Side-chain replacements in a nanobody designed against a YdhG-like protein

The target is a YdhG-like domain-containing protein from Actinomycetota: MAVDSAVADYIAGLPDGRREIVRAVHERIRVEVPELEVRMWTRFIGYGHYHYRYASGREGDWFPVGLTNNKQYVSLYICAADQEGYLAEANAERLGRVSVGKSCIRFRRLDDLDIDVAGELVRRAAHLVAAGRFAM

The starting nanobody, numbered sequentially along its chain, is: QVQLQESGGGLVQAGGSLRLSCAASGTTFSNLNMGWYRQAPGKERELVAGINTDGDTVYADSVKSRFTISRDNAKNTVYLQMNSLKPEDTAVYYCAAINLRDPGTLYWGQGTQVTVSS

Predicted starting complex, target first:
């Protein structure tokens, strides 16, 4: 499984506090889905890849799981859906002291995030996306 | 659709400088996360630098302190200032973008050649 060297550079370059949070979540994602190729997508750490084409003709490439640091918060992306809708939104109450919108989980401190639930969702997202159940 | 057009590549001696530009069109520029990638012959395309919509930057360790990414939202342009160039910086440099208001696509420019002679 390949890891883009720019990912290590990105994490190493983050401010103290944010670097430790991002590293911890990154390592948990790697444990849960070691089969997913890890690359930088501009400033997103992207885990895996899928191609989509909607009936409207909208088409592109994206990642089932993503992670990035923002000025105000860290964002974890779970780009999958099931019968209940966006996986992240359907599990928002289990994720801790986070803000969730669609695929995006936002938090400021590592202990704001229930990392075990996040890991579960990451694993489920990889399976759902492999079965064609992606959502952005 | 986002369109990206690079310029500013060329031949330069080691120790020299170049400034790459990437003009973006087709969407609101202030919604774009921008990046520069490079691909040397026989190697994988790699991220060189990125800049988000609020101005935070990331650099590959191999170019840190020598390269600076910046953006000018008024000109819809991202720049890569490359100083202290080395022969190993020789590559095709690609501009890349993600539209945060319509995510799910990584857009690419056509690329511009940078050649650093020893």

All structures and binding outcomes described here are computational predictions, and none has been measured.

The first variant has aspartate in place of Asn52 (CDR2) and methionine in place of Leu106 (CDR3), residues that rest against the target's Arg43 and Trp41, respectively. Computed binding goes up relative to the starting design, and this variant becomes the reference. Met106 keeps the tryptophan contact, while Asp52 adds a salt bridge to Arg43. The charge pairing plausibly helps, although the two replacements are not tested separately.

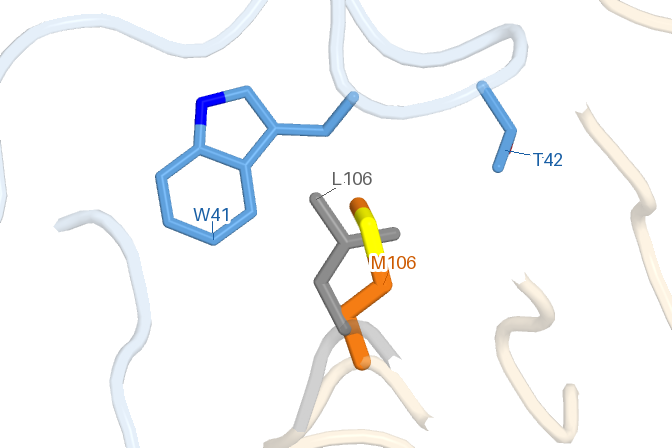
Methionine in place of Leu106 near target Trp41 and Thr42, with the old side chain gray, the new one orange and target residues blue. The close-ups each come from a single predicted structure, whose polar contacts are dashed; some don't hold up in repeat predictions, and the text doesn't count them.

The next variant puts serine in place of both Asn99 and Thr105 in CDR3. Asn99 has no consistent target contact, and Thr105 only grazes the target around Tyr52 and Trp62. Predicted affinity is much lower. Neither serine makes a substantial contact. Binder Pro103 leaves target Trp62, binder Gly104 loses its backbone hydrogen bond to target Tyr52, and binder Asp102 now meets target Lys102, suggesting an unfavorable shift of the loop.

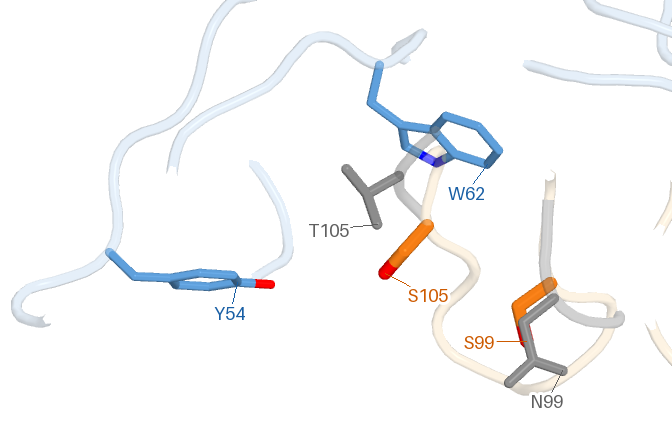
Serine in place of Asn99 and Thr105 near target Tyr54 and Trp62, with the old binder laid onto the new pose.

Histidine in place of Gly35 (CDR1) is paired with methionine in place of Gly104 (CDR3). Gly35 lightly touches target Thr42, and the Gly104 backbone hydrogen-bonds to target Tyr52. Computed binding goes down sharply, and the complex cannot be modelled with confidence. Either glycine may occupy a space too tight for a large side chain.

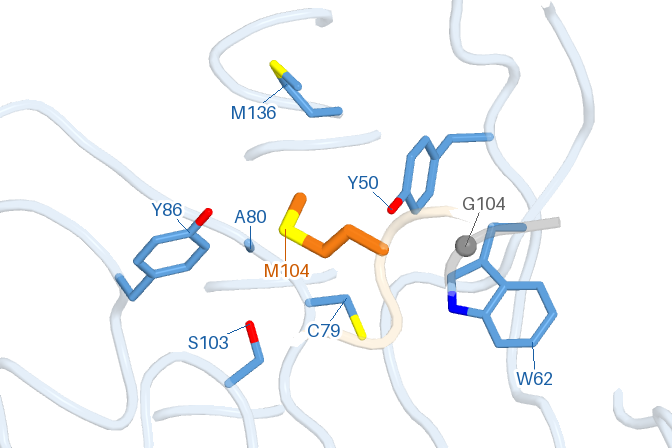
Methionine in place of Gly104, with target residues including Tyr50, Trp62 and Met136.

Serine in place of Asn33 (CDR1) comes with glutamate in place of Asp56 (CDR2). Asn33 skims target Thr42, Arg43 and Phe44, while Asp56 makes a backbone hydrogen bond to Arg43. The pair is predicted to weaken binding. Ser33 gains a hydrogen bond to Thr42, and binder Thr105 gains one to target Tyr52, but Glu56 only brushes Arg43. The lost bond to the arginine may outweigh these gains, even though the negative charge is preserved.

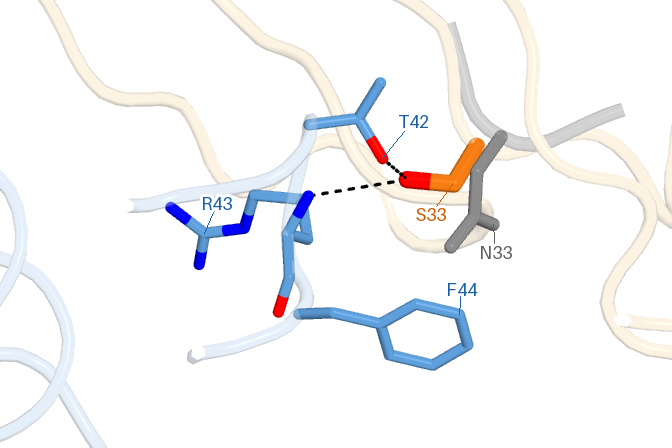
Serine in place of Asn33 beside target Thr42, Arg43 and Phe44.

Another variant carries histidine in place of Tyr59 (CDR2), whose backbone hydrogen-bonds to target Asp9, and valine in place of the lightly engaged Thr105. Predicted affinity is far lower. Val105 lies against target Arg58, but His59 loses the bond to Asp9, and binder Val58 comes away from target Tyr10 and Arg43. A loosened CDR2 could account for the decline.

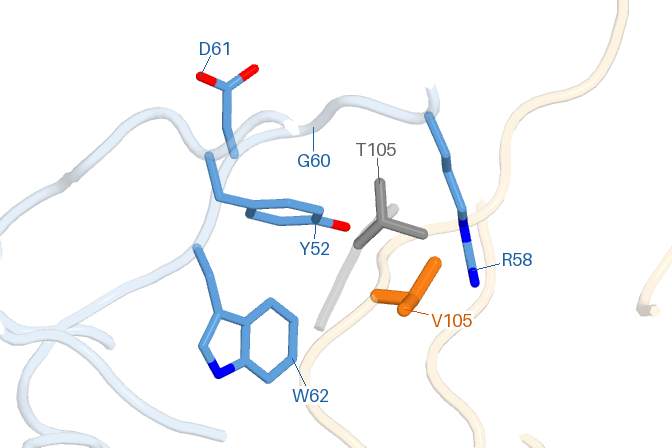
Valine in place of Thr105 among target Tyr52, Arg58, Gly60, Asp61 and Trp62.

Leucine in place of Gly35 is combined with phenylalanine in place of Ile51 (CDR2). The original residues make only glancing contact with target Thr42 and Arg43, respectively. Computed binding goes down steeply, with no reliable pose. Both replacements add bulk, which may crowd the interface or disturb the nanobody's own packing.

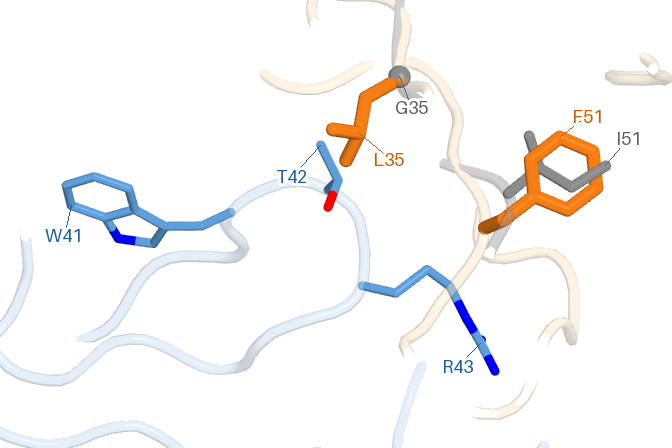
Leucine in place of Gly35 and phenylalanine in place of Ile51 near target Trp41, Thr42 and Arg43, laid onto the earlier design's pose.

Within CDR2, serine in place of Ile51 accompanies valine in place of Thr57, whose backbone hydrogen-bonds to target Arg43. These replacements are predicted to weaken binding greatly, and the binder's placement is uncertain. Position 51 usually faces the nanobody core, so a small polar residue there might leave the loop poorly supported.

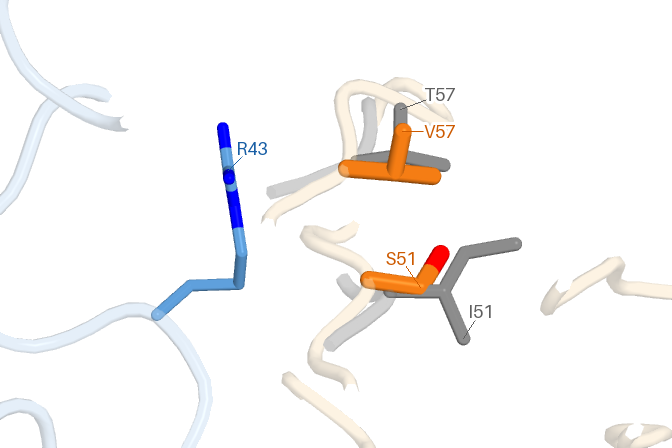
Serine in place of Ile51 and valine in place of Thr57 near target Arg43.

Threonine in place of Asp52 and glutamate in place of Thr57 alter two partners of target Arg43, one supplying a salt bridge and the other a backbone hydrogen bond. Predicted affinity is much lower, and no dependable pose emerges. Threonine cannot form the salt bridge, and a negative charge at position 57 apparently offers no substitute.

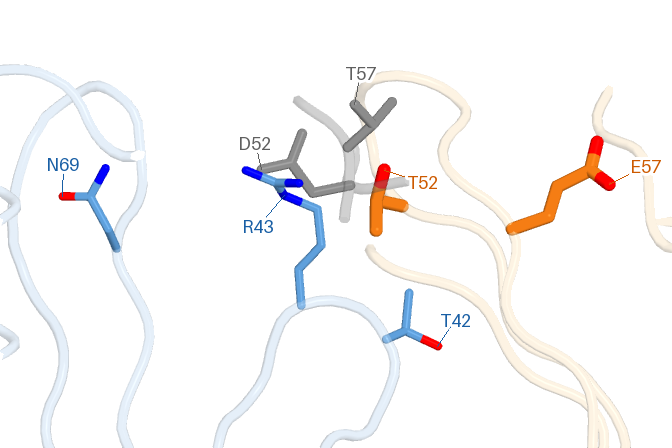
Threonine in place of Asp52 and glutamate in place of Thr57, with target Thr42, Arg43 and Asn69.

Tyrosine in place of Thr57 is tried with valine in place of Ile98, a CDR3 residue nestled against target Trp41, Thr42, Phe44 and Trp62. Computed binding goes down substantially, again without a trustworthy model of the complex. Valine is one carbon smaller and may fill this aromatic patch less well, though the tyrosine could equally be responsible.

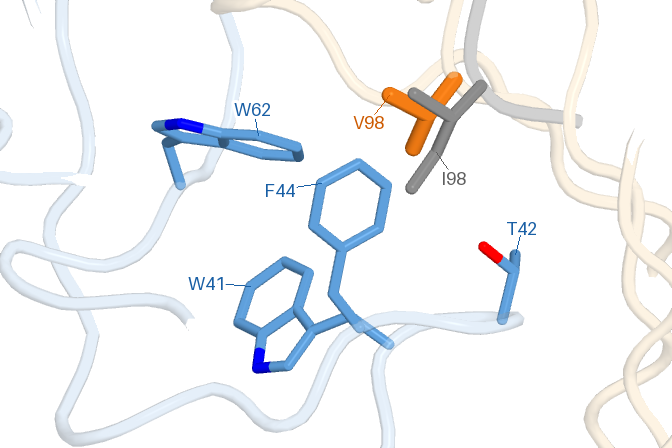
Valine in place of Ile98 among target Trp41, Thr42, Phe44 and Trp62.

The following variant has asparagine in place of Val58 (CDR2) and serine in place of Thr105. Val58 lies against target Tyr10 and Arg43, while Thr105 has only marginal contacts. The combination is predicted to strengthen binding greatly and becomes the reference, retaining Asp52 and Met106. Asn58 hydrogen-bonds to target Arg43, Ser105 hydrogen-bonds to target Tyr52, and binder Asn33 settles against Arg43. An amide can accept a hydrogen bond from arginine, as valine's side chain cannot. Ser105 made no such bond to Tyr52 when paired with Ser99, so its contribution seems to depend on context.

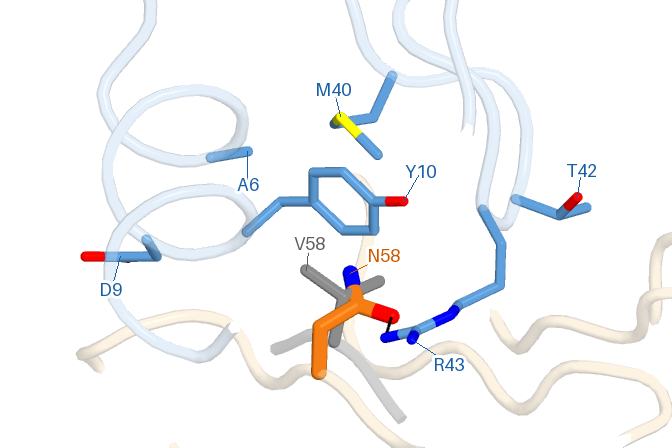
Asparagine in place of Val58, with target residues including Asp9, Tyr10, Met40 and Arg43.

Leucine in place of Asn58, the new partner of target Arg43, is paired with glycine in place of Leu100 (CDR3), which rests on target Phe44. Against the updated reference, predicted affinity is far lower. Leu58 touches target Asp9, Tyr10 and Met40 but makes no hydrogen bond to Arg43, and Gly100 has no lasting contact. Binder Asn33 also leaves Arg43, and binder Asp54 loses a hydrogen bond to the backbone of target Lys71. The added nonpolar contact seems insufficient to offset these losses.

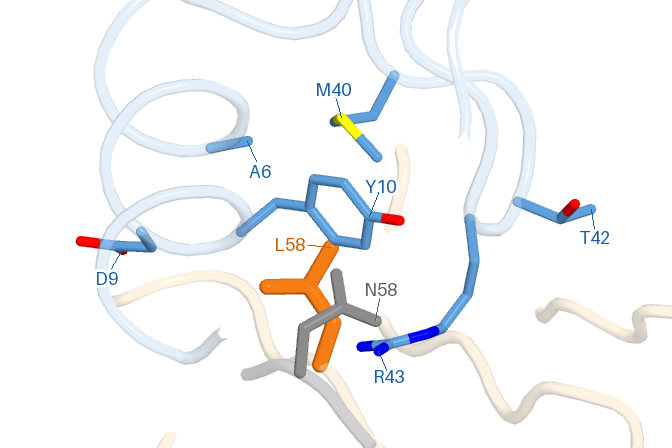
Leucine in place of Asn58, with target residues including Asp9, Tyr10, Met40 and Arg43.

Leucine in place of Gly35 returns, now with aspartate in place of Gly104. These glycines sit by target Thr42 and Tyr52, respectively. Computed binding goes down markedly, and the pose is unresolved. Crowding is again plausible, as is a backbone shape that suits only glycine, but the two positions cannot be judged separately.

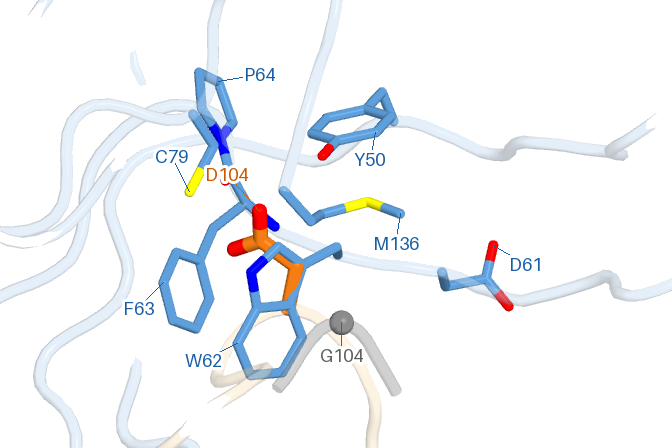
Aspartate in place of Gly104 near target Tyr50, Asp61 and Trp62, laid onto the earlier design's pose.

Tryptophan in place of Gly50 (CDR2) comes with glutamate in place of Asp102 (CDR3). The original residues just reach target Arg43 and Arg58, respectively. Predicted affinity is much lower, with no credible binding arrangement. Glutamate preserves the charge, so the more likely cause is a large indole ring intruding where CDR2 surrounds Arg43.

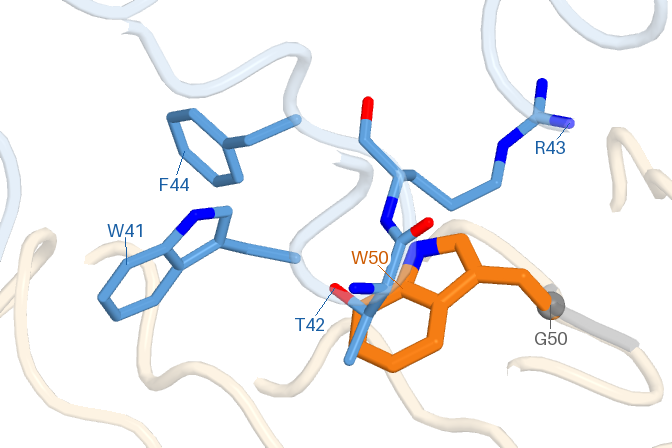
Tryptophan in place of Gly50 near target Trp41, Thr42, Arg43 and Phe44, laid onto the earlier design's pose.

Histidine in place of Asn33, which leans on target Arg43, is combined with valine in place of Ile98, which contacts target Trp41, Phe44 and Trp62. This variant is predicted to weaken binding considerably. His33 keeps Arg43, reaches Phe44 and hydrogen-bonds to target Thr68, but Val98 loses Trp41. Binder Gly104 and Ser105 both lose their bonds to target Tyr52, and framework Tyr37 loses its bond to the target's Met40 backbone. The binder appears to reseat, trading established contacts for less useful ones.

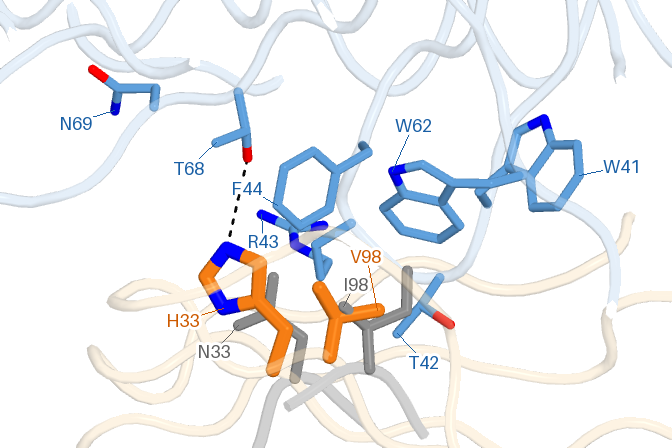
Histidine in place of Asn33 and valine in place of Ile98, with target residues including Trp41, Arg43, Phe44, Trp62 and Thr68.

Proline in place of Asp56 is paired with valine in place of Asn58. In the reference, Asp56 grazes target Arg43 and Asn58 hydrogen-bonds to it. Computed binding goes down sharply, and the pose is uncertain. Valine gives up the side-chain hydrogen bond, but earlier designs dock with Val58, so the rigid proline may also be distorting CDR2.

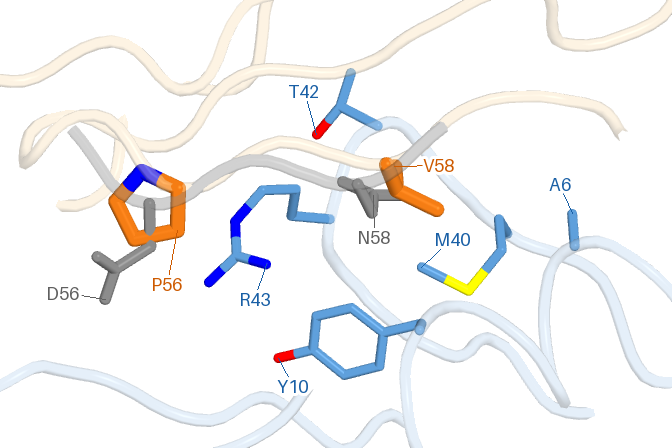
Proline in place of Asp56 and valine in place of Asn58, with target residues including Tyr10, Met40 and Arg43.

The best design carries Asp52, Asn58, Ser105 and Met106. Its interface is confidently modelled, and its predicted affinity is far higher than that of the starting nanobody: QVQLQESGGGLVQAGGSLRLSCAASGTTFSNLNMGWYRQAPGKERELVAGIDTDGDTNYADSVKSRFTISRDNAKNTVYLQMNSLKPEDTAVYYCAAINLRDPGSMYWGQGTQVTVSS

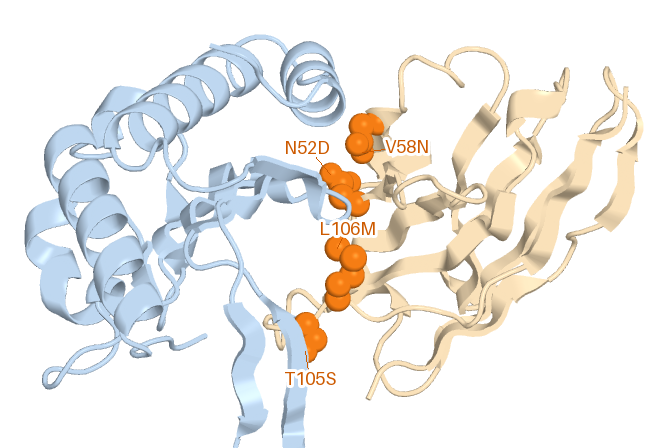
The whole final complex, with the target pale blue, the binder pale orange and the side chains that differ from the start as orange spheres.

The predictions favor a binder that surrounds target Arg43 with compact polar groups: an aspartate at position 52, an amide at 58, the backbone of Thr57 and the neighboring Asn33. The target's aromatic patch suits nonpolar side chains, with Ile98 against Trp41, Phe44 and Trp62, Leu100 on Phe44, Pro103 on Trp62 and Tyr77, and Met106 on Trp41. Target Tyr52 takes hydrogen bonds from the Gly104 backbone and a small hydroxyl residue at 105. The framework also contributes, as Tyr37 bonds to the backbone of target Met40 and Thr42, Leu47 covers Met40, and Lys64 pairs with target Asp9, although binder Asp61 places a like charge nearby.

The predictions disfavor variants that enlarge binder Gly35, Gly50 or Gly104, shorten Ile98 or Leu100, replace Ile51 or Thr57, or exchange the polar partners of Arg43 for nonpolar ones. Because every variant changes two residues, these preferences are inferences from pairs of replacements.